# Side-chain substitutions in a nanobody against a nucleotidyltransferase domain

The surface covered by this nanobody was a largely helical patch, with exposed methionines, a phenylalanine and an isoleucine bordered by charged and polar residues. It belonged to a nucleotidyltransferase domain-containing protein from Gammaproteobacteria. All structures and binding outcomes described here were computed rather than measured.

Target sequence: MIEQDFIRCKRQLLKLAEADPQINALWLYGSHAKGLAHEYSDLDLAVQFTRHETDVFTRRMRPEMLLIDWQQSLQLGDGQLSVIDLMQAPILLGIEVIQANTLWYCRERGLMMQGVGKIMSRYEIDYLQQEKITAAEGYGR

Starting nanobody: DVQLVESGGGLVQPGGSLRLSCAASESHLSLKSMAWYRQGPGEQRELVAVISYSGKTNYADSVKGRFTISRDNAKNMVYLLMSNLRPEDTAVYYCNRLSEEPWGQGTQVTVSS

Predicted complex (target, then binder):
């Protein structure tokens, strides 16, 4: 998206997140966070929700319905916006969000840091430990 | 604050129909997705249907094709049209914003011979 639309969307998203008690934290990631965005780049957002949700269907629907409502509020078309639930994302995508290090909004910092910590621990267990095992098998000769 | 009041529940025979209504006690629910949940005896509350402000809908597999969620933004109303009701649809039905918000008292739907 062009710079004028990005600035407008960021300003409006900060207000929308602050007004919605279901949202604890909001990150920018992807090409806009990396400084690699062009006019066709979508706006990639990750959300941490305030409350754990035990119902599987509700967990799936929260980011999808938020995307639809935000697209309407921001006057964006299909494919211009992406919204993920950070705590439900694939591990590598969660790491990408954390490494982009672009936190736009945070309600409760303690809850935000707990979520980031869970993702980092999961990454170490699932990927770094497997890489250590694979490297050890290769060197064990 | 938005106040939500559910109504339209009752006793109905299998295969019957009911229309549930959700009235907001505030001016409107603009720019917000709305949902119907239900809670059967001894069960956890589950999402049944959701509708965006623009009218986009999604349904739990158990009710797809039988239930229809709709909204009237001018009247601040959300509806659930239930058709071909089954005994397993027996529950207290709740209207709310999507996610964990304060719950109303709900409206009882009982499907029995």
């Amino acid at each position: 998206m062009i710079e004028q639309d990005f600035i407008r969307c960021k300003r409006q998203l900060l207000k929308l997140a602050e007004a919605d008690p279901q949202i604890n934290a909001l990150w920018l990631y992807g090409s806009h966070a990396k400084g690699l965005a062009h006019e066709y780049s979508d706006l990639d957002l990750a959300v941490q929700f305030t409350r754990h949700e035990t119902d599987v269907f509700t967990r799936r629907m929260r980011p999808e319905m938020l995307l639809i409502d935000w697209q309407q509020s921001l006057q964006l078309g299909d494919g211009q916006l992406s919204v993920i639930d950070l705590m439900q994302a694939p591990i590598l995508l969660g790491i990408e969000v954390i490494q982009a290090n672009t936190l736009w909004y945070c309600r409760e910092r303690g809850l935000m840091m707990q979520g980031v910590g869970k993702i980092m621990s999961r990454y170490e267990i699932d990927y770094l430990q497997q890489e250590k095992i694979t490297a050890a098998e290769g060197y064990g000769r | 604050d938005v106040q939500l009041v559910e109504s339209g529940g009752g006793l109905v025979q299998p295969g019957g129909s009911l229309r549930l209504s959700c009235a907001a006690s505030e001016s409107h629910l603009s720019l917000k997705s709305m949902a119907w949940y239900r809670q059967g005896p001894g069960e956890q509350r589950e999402l049944v249907a959701v509708i965006s402000y623009s009218g986009k809908t999604n349904y739990a597999d158990s009710v797809k094709g039988r239930f229809t969620i709709s909204r009237d933004n001018a009247k601040n109303m959300v509806y659930l049209l239930m058709s071909n009701l089954r005994p397993e649809d027996t529950a207290v039905y709740y209207c709310n914003r999507l996610s964990e918000e304060p719950w109303g008292q709900g409206t009882q739907v009982t499907v029995s011979s």

Residues are numbered sequentially along each chain, without an antibody scheme. At the start, binder Leu47, Val50 and Leu98 together covered target Phe57, Met61 and Met65, while binder Ser33 hydrogen-bonded to target Asp69. Each mutant was made from, and compared with, the best design so far, called the parent.

## Ser99Arg

The prediction for Ser99Arg was strongly affinity-reducing. In CDR3, the serine had only grazed target Gln22, Thr58 and Arg62, and the mutant could not be placed reliably. A long cationic side chain may have been difficult to accommodate beside target Arg62.

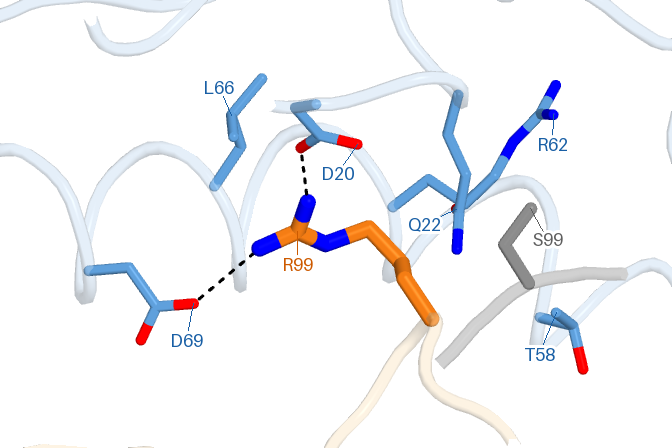
Ser99Arg, with the old side chain gray, the new one orange, and target Asp20, Gln22, Thr58 and Arg62 among the residues in blue. Here and below, any dashes link polar atoms that lie close in one sampled model; some don't hold up in repeat predictions, and the text doesn't count them.

## Ser54Asn

Computed against the parent, Ser54Asn was strongly negative for binding. This CDR2 serine lay just within reach of target Ile68 and Gln72, and asparagine left no dependable bound model. Such light contacts did not explain so large a loss.

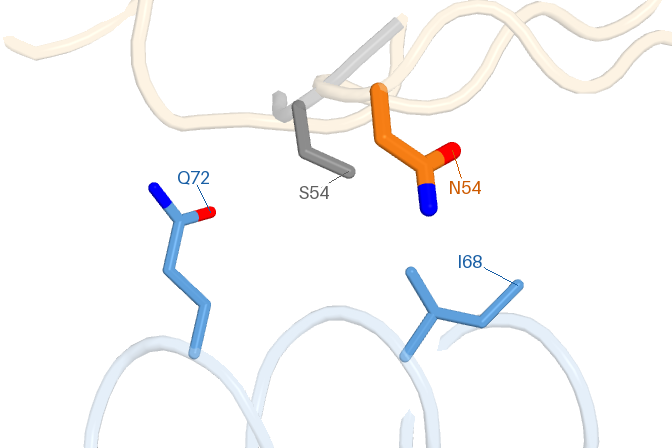
Ser54Asn beside target Ile68 and Gln72.

## Glu101Arg

Relative to the parent, Glu101Arg made the nanobody a better predicted binder. The CDR3 glutamate had made no persistent contact, whereas arginine rested against target Arg51. Like charges repel, but flat guanidinium groups can stack, so the added packing may have outweighed the repulsion. The substitution was carried forward.

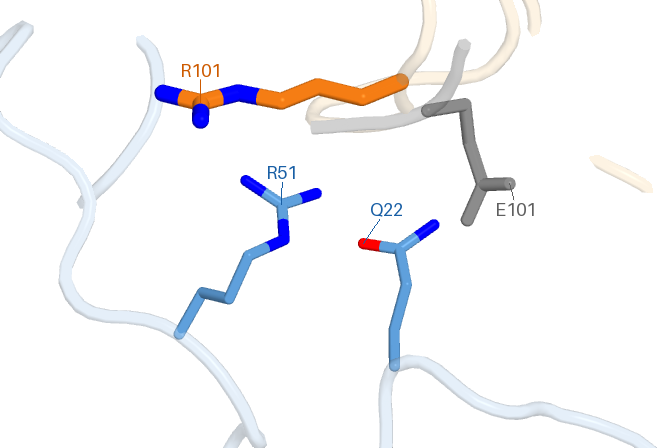
Glu101Arg with target Gln22 and Arg51.

## Leu31Gly, Lys32Tyr and Thr57Ala

Together, Leu31Gly, Lys32Tyr and Thr57Ala were predicted to be affinity-enhancing. In CDR1, Lys32 had formed a salt bridge with target Asp20; tyrosine instead lay against that aspartate and hydrogen-bonded to the backbone of target Ala19. Binder position 31 lost a glancing contact with target Asp69, and binder position 57 had no steady contact before or after. Elsewhere, binder Ser54 gained a hydrogen bond to target Gln72, while binder Ser33 lost its backbone bond to target Asp69. No substitution could be credited alone, and all three entered the parent.

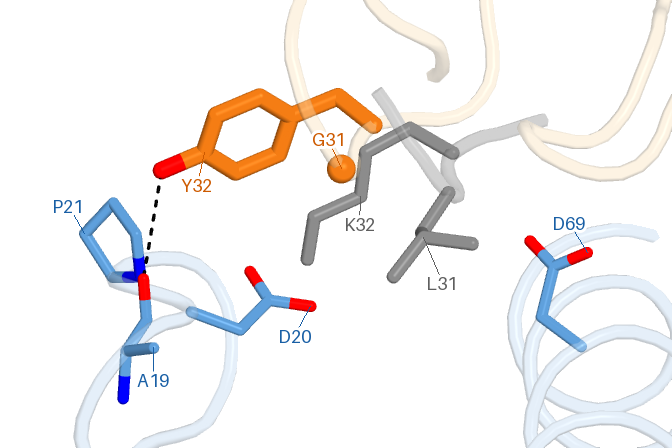
Lys32Tyr and Leu31Gly with target Ala19, Asp20, Pro21 and Asp69.

## Ser99Glu

The computed outcome of Ser99Glu was sharply negative for binding. In this parent, Ser99 made a backbone hydrogen bond to target Arg51, hydrogen-bonded to target Glu53 and leaned on target Arg62. The mutant had no trustworthy placement, possibly because glutamate brought both bulk and a like charge toward Glu53.

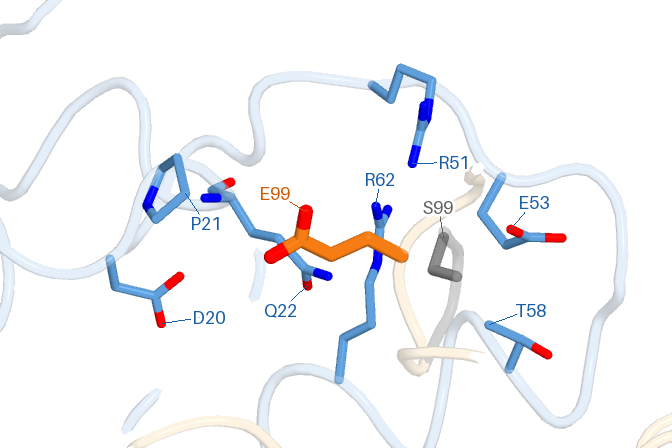
Ser99Glu laid onto the parent's pose, near target Arg51, Glu53 and Arg62.

## Ser33Ala, Val50Ser and Ser99Thr

Combining Ser33Ala, Val50Ser and Ser99Thr gave a far poorer predicted binder than the parent. Binder Ser33 had contacted target Met65, Val50 both Met61 and Met65, and Ser99 had held its hydrogen bonds. No convincing complex emerged. Lost hydrophobic contact at position 50 or branching at 99 were plausible causes, but the effects could not be separated.

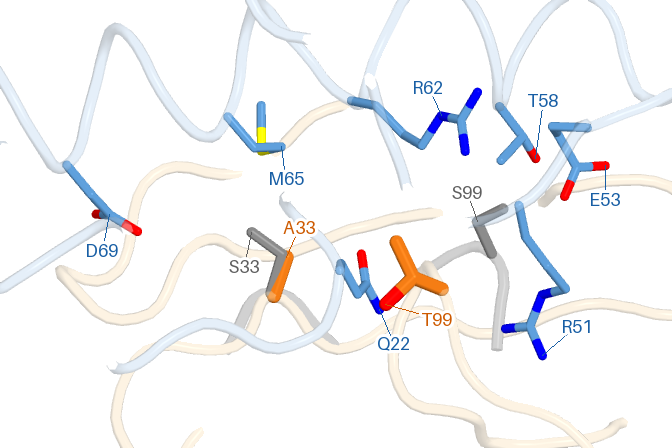
Ser99Thr and Ser33Ala laid onto the parent's pose, with target Arg51, Glu53, Arg62, Met65 and Asp69.

## Ile51Phe

Ile51Phe was predicted to be severely affinity-reducing. Binder Ile51 had no lasting target contact, so the interface did not explain why the mutant's placement became uncertain. This position usually faces the nanobody core, where a ring might have distorted CDR2.

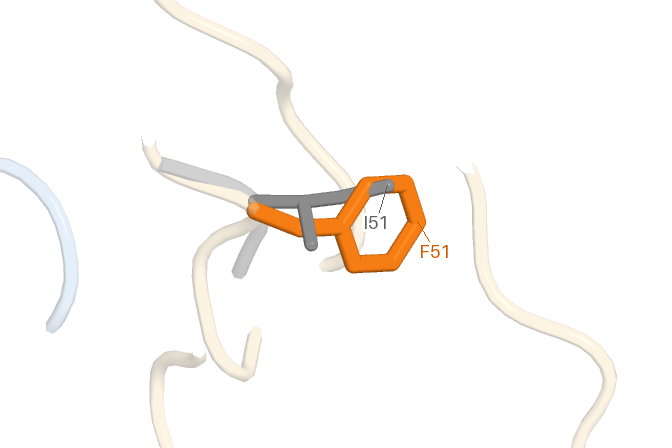
Ile51Phe laid onto the parent's pose, with no target residue close enough to be drawn.

## Ser52Ala

Computed against the parent, Ser52Ala was strongly positive for binding. The CDR2 serine had only brushed target Met65, Ile68 and Asp69, whereas alanine settled against Ile68. Binder Ser33 regained its backbone hydrogen bond to target Asp69, and binder Ser54 switched to a backbone bond with target Gln72, although binder Leu98 lost one to target Gln22. Removing a hydroxyl beside a hydrophobic surface probably let the loop seat better. This mutant became the parent.

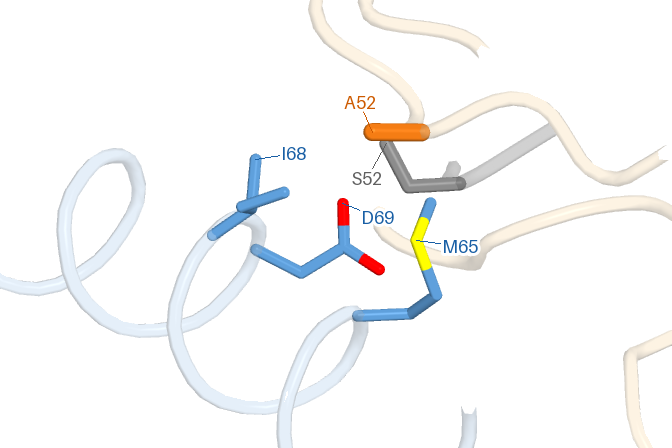
Ser52Ala with target Met65, Ile68 and Asp69.

## Gly31Ser, Tyr59Arg and Ser99Gln

Relative to the new parent, Gly31Ser, Tyr59Arg and Ser99Gln produced a much poorer predicted binder. Binder Gly31 and Tyr59 had made marginal contacts with target Asp69 and Phe57, respectively, while Ser99 engaged target Arg51, Glu53 and Arg62. The mutant could not be positioned with confidence. Earlier single substitutions made position 99 a suspect, without excluding the others.

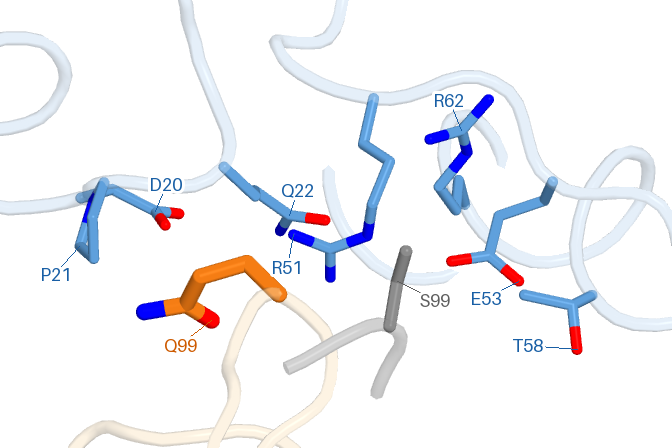
Ser99Gln laid onto the parent's pose, near target Arg51, Glu53 and Arg62.

## Ser99Arg in the Ala52 parent

In this background, Ser99Arg was again predicted to be strongly affinity-reducing. It now displaced a serine hydrogen-bonded to target Arg51 and Glu53, and no reliable complex resulted. Since both charges had fared badly here, size or hydrogen-bond geometry seemed the likelier constraint.

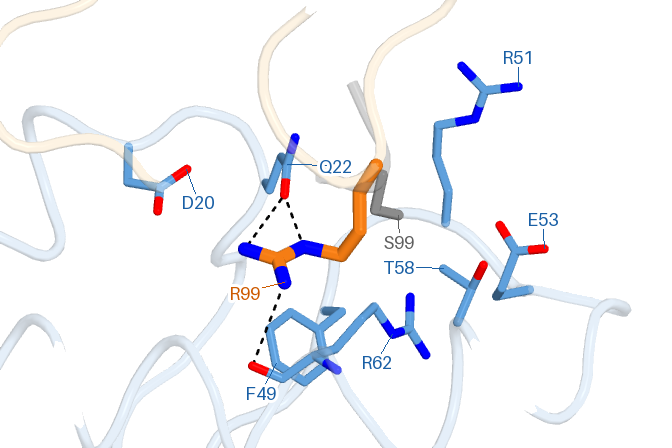
Ser99Arg with target Gln22, Arg51, Glu53, Thr58 and Arg62.

## Val50Phe, Ile51Tyr and Glu100Trp

The computed effect of Val50Phe, Ile51Tyr and Glu100Trp was heavily negative for binding. Binder Val50 had sat against target Met61 and Met65; binder Ile51 had skimmed Met65, and binder Glu100 target Pro21 and Arg51. With three added aromatics the binding mode was unresolved, perhaps through crowding, though none could be blamed individually.

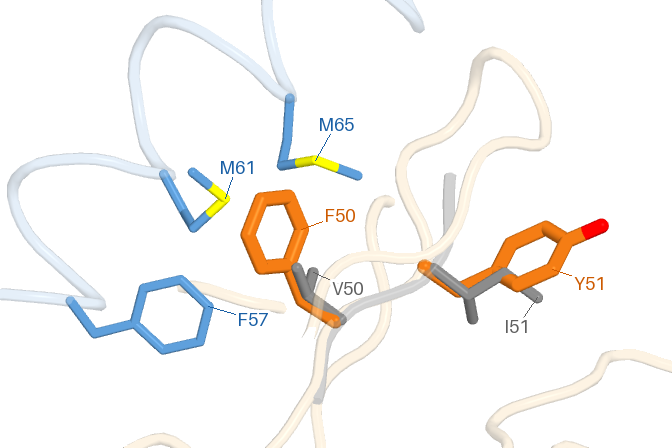
Val50Phe and Ile51Tyr laid onto the parent's pose, with target Phe57, Met61 and Met65.

## His28Tyr, Tyr32Arg and Arg101Glu

His28Tyr, Tyr32Arg and Arg101Glu made a far poorer predicted binder than the parent. Binder Arg32 formed a salt bridge with target Asp20 but lacked tyrosine's bond to target Ala19, and binder Glu101 paired with target Arg51. Binder Glu100 gained contact with target Pro21, while position 28 remained unengaged. Complementary charges were evidently not enough to compensate for what had been replaced.

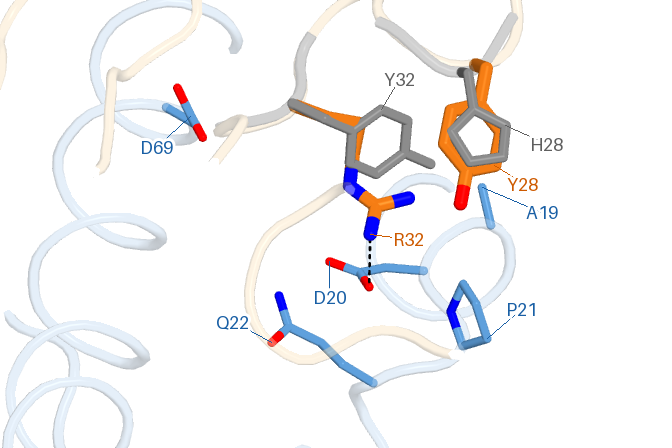
Tyr32Arg and His28Tyr with target Ala19, Asp20 and Pro21.

## Tyr59His

Tyr59His was predicted to be roughly affinity-neutral. Either ring made only faint contact with target Phe57, consistent with a peripheral position. The parent kept its tyrosine.

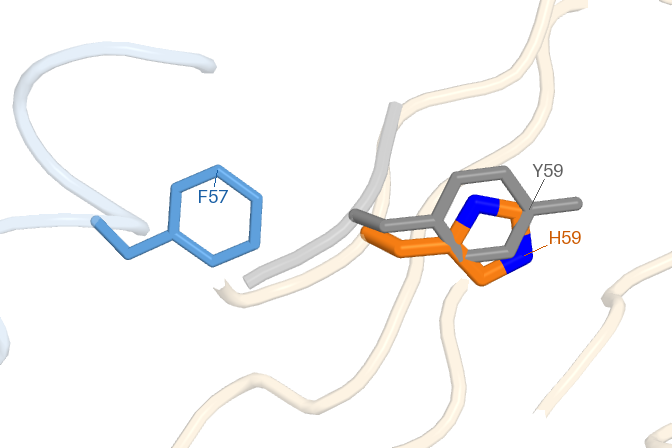
Tyr59His beside target Phe57.

## His28Phe, Tyr32Lys and Arg101Glu

Computed against the parent, His28Phe, Tyr32Lys and Arg101Glu were strongly negative for binding. Binder Lys32 exchanged tyrosine's contacts for a salt bridge with target Asp20, and binder Glu101 scarcely reached target Arg51. Binder Ser99 lost its packing against target Glu53, and position 28 still made no steady contact. The contacts pointed toward positions 32 and 101 without separating them.

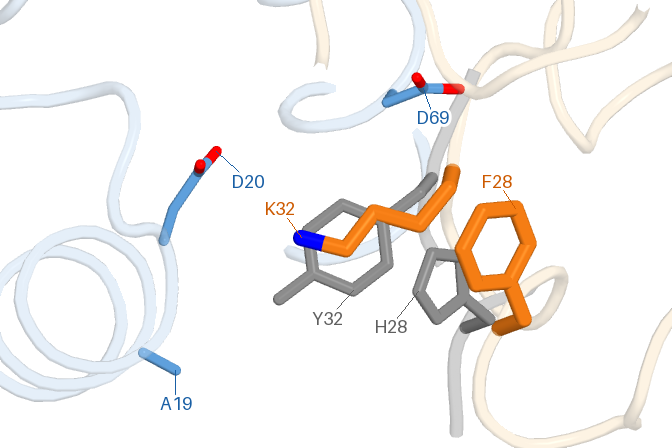
Tyr32Lys and His28Phe with target Ala19, Asp20 and Asp69.

## Ser54Glu

Relative to the parent, Ser54Glu gave a poorer predicted binder. Glutamate lay against target Ile68 and Gln72, but the serine's backbone hydrogen bond to Gln72 disappeared. Taken with Ser54Asn, this suggested that the small serine suited the loop's geometry.

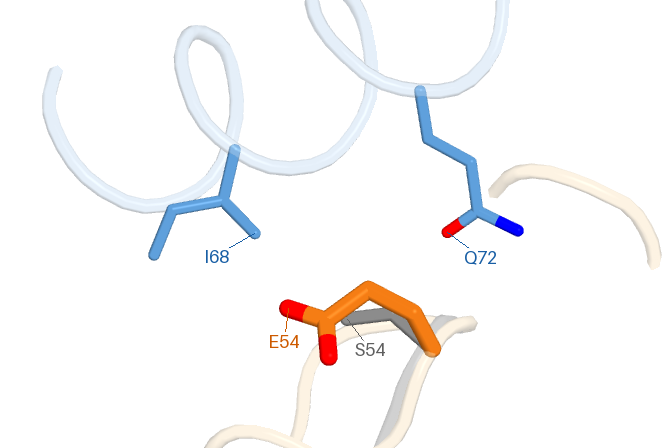
Ser54Glu beside target Ile68 and Gln72.

## Tyr32Lys

On its own, Tyr32Lys was predicted to be affinity-reducing. The salt bridge with target Asp20 returned, replacing the ring's packing there and its hydrogen bond to target Ala19. Binder Leu98 and Glu100 gained hydrogen bonds to target Gln22, while binder Ser99 lost packing against target Glu53. This reversion isolated a benefit of tyrosine over lysine, and implied that the larger loss with His28Phe and Arg101Glu also involved one or both of those substitutions.

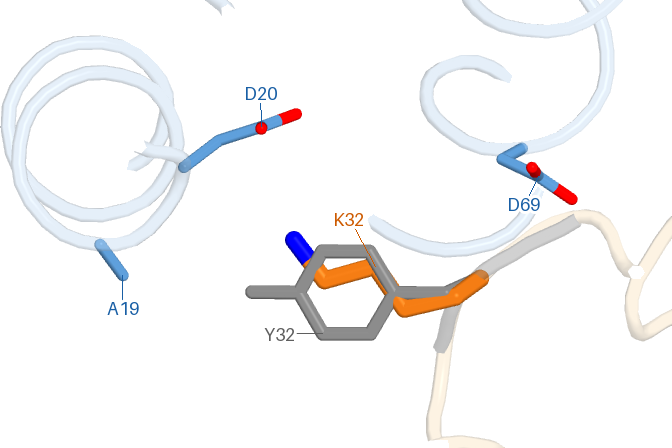
Tyr32Lys with target Ala19, Asp20 and Asp69.

## Val50Ile

The computed outcome of Val50Ile was strongly negative for binding. Isoleucine kept valine's contacts with target Met61 and Met65, but binder Leu47 lost its contact with Met61. One extra methylene may have been enough to disturb a closely fitted cluster.

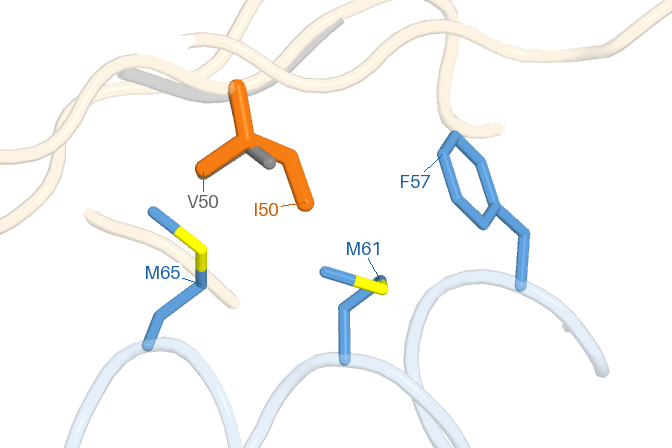
Val50Ile with target Phe57, Met61 and Met65.

## The final design and the target's preferences

The best design carried Leu31Gly, Lys32Tyr, Ser52Ala, Thr57Ala and Glu101Arg. It was predicted to bind far better than the starting nanobody, with a confidently modelled interface.

Final nanobody: DVQLVESGGGLVQPGGSLRLSCAASESHLSGYSMAWYRQGPGEQRELVAVIAYSGKANYADSVKGRFTISRDNAKNMVYLLMSNLRPEDTAVYYCNRLSERPWGQGTQVTVSS

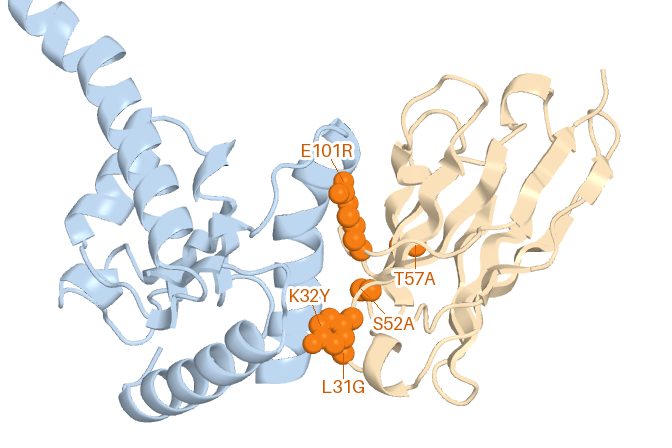
The final complex, with the target pale blue, the binder pale orange and side chains that differ from the start as orange spheres.

The predictions favored a snug hydrophobic center, with binder Leu47, Val50 and Leu98 over target Phe57, Met61 and Met65, and a small nonpolar Ala52 against target Ile68. Around it they favored uncharged hydrogen-bonding residues on the binder: Tyr32 at target Ala19, Ser33 at Asp69, Ser54 at Gln72, and Ser99 at Arg51 and Glu53. Binder Leu47, Leu98 and Ser33 were never varied alone, so their roles rested on modelled contacts. At binder position 101, arginine was preferred to glutamate despite the neighboring target arginine.

The predictions disfavored enlarging binder Ser54 or Ser99, replacing Val50 even with isoleucine, placing an aromatic ring at position 51, and trading Tyr32 for a salt bridge.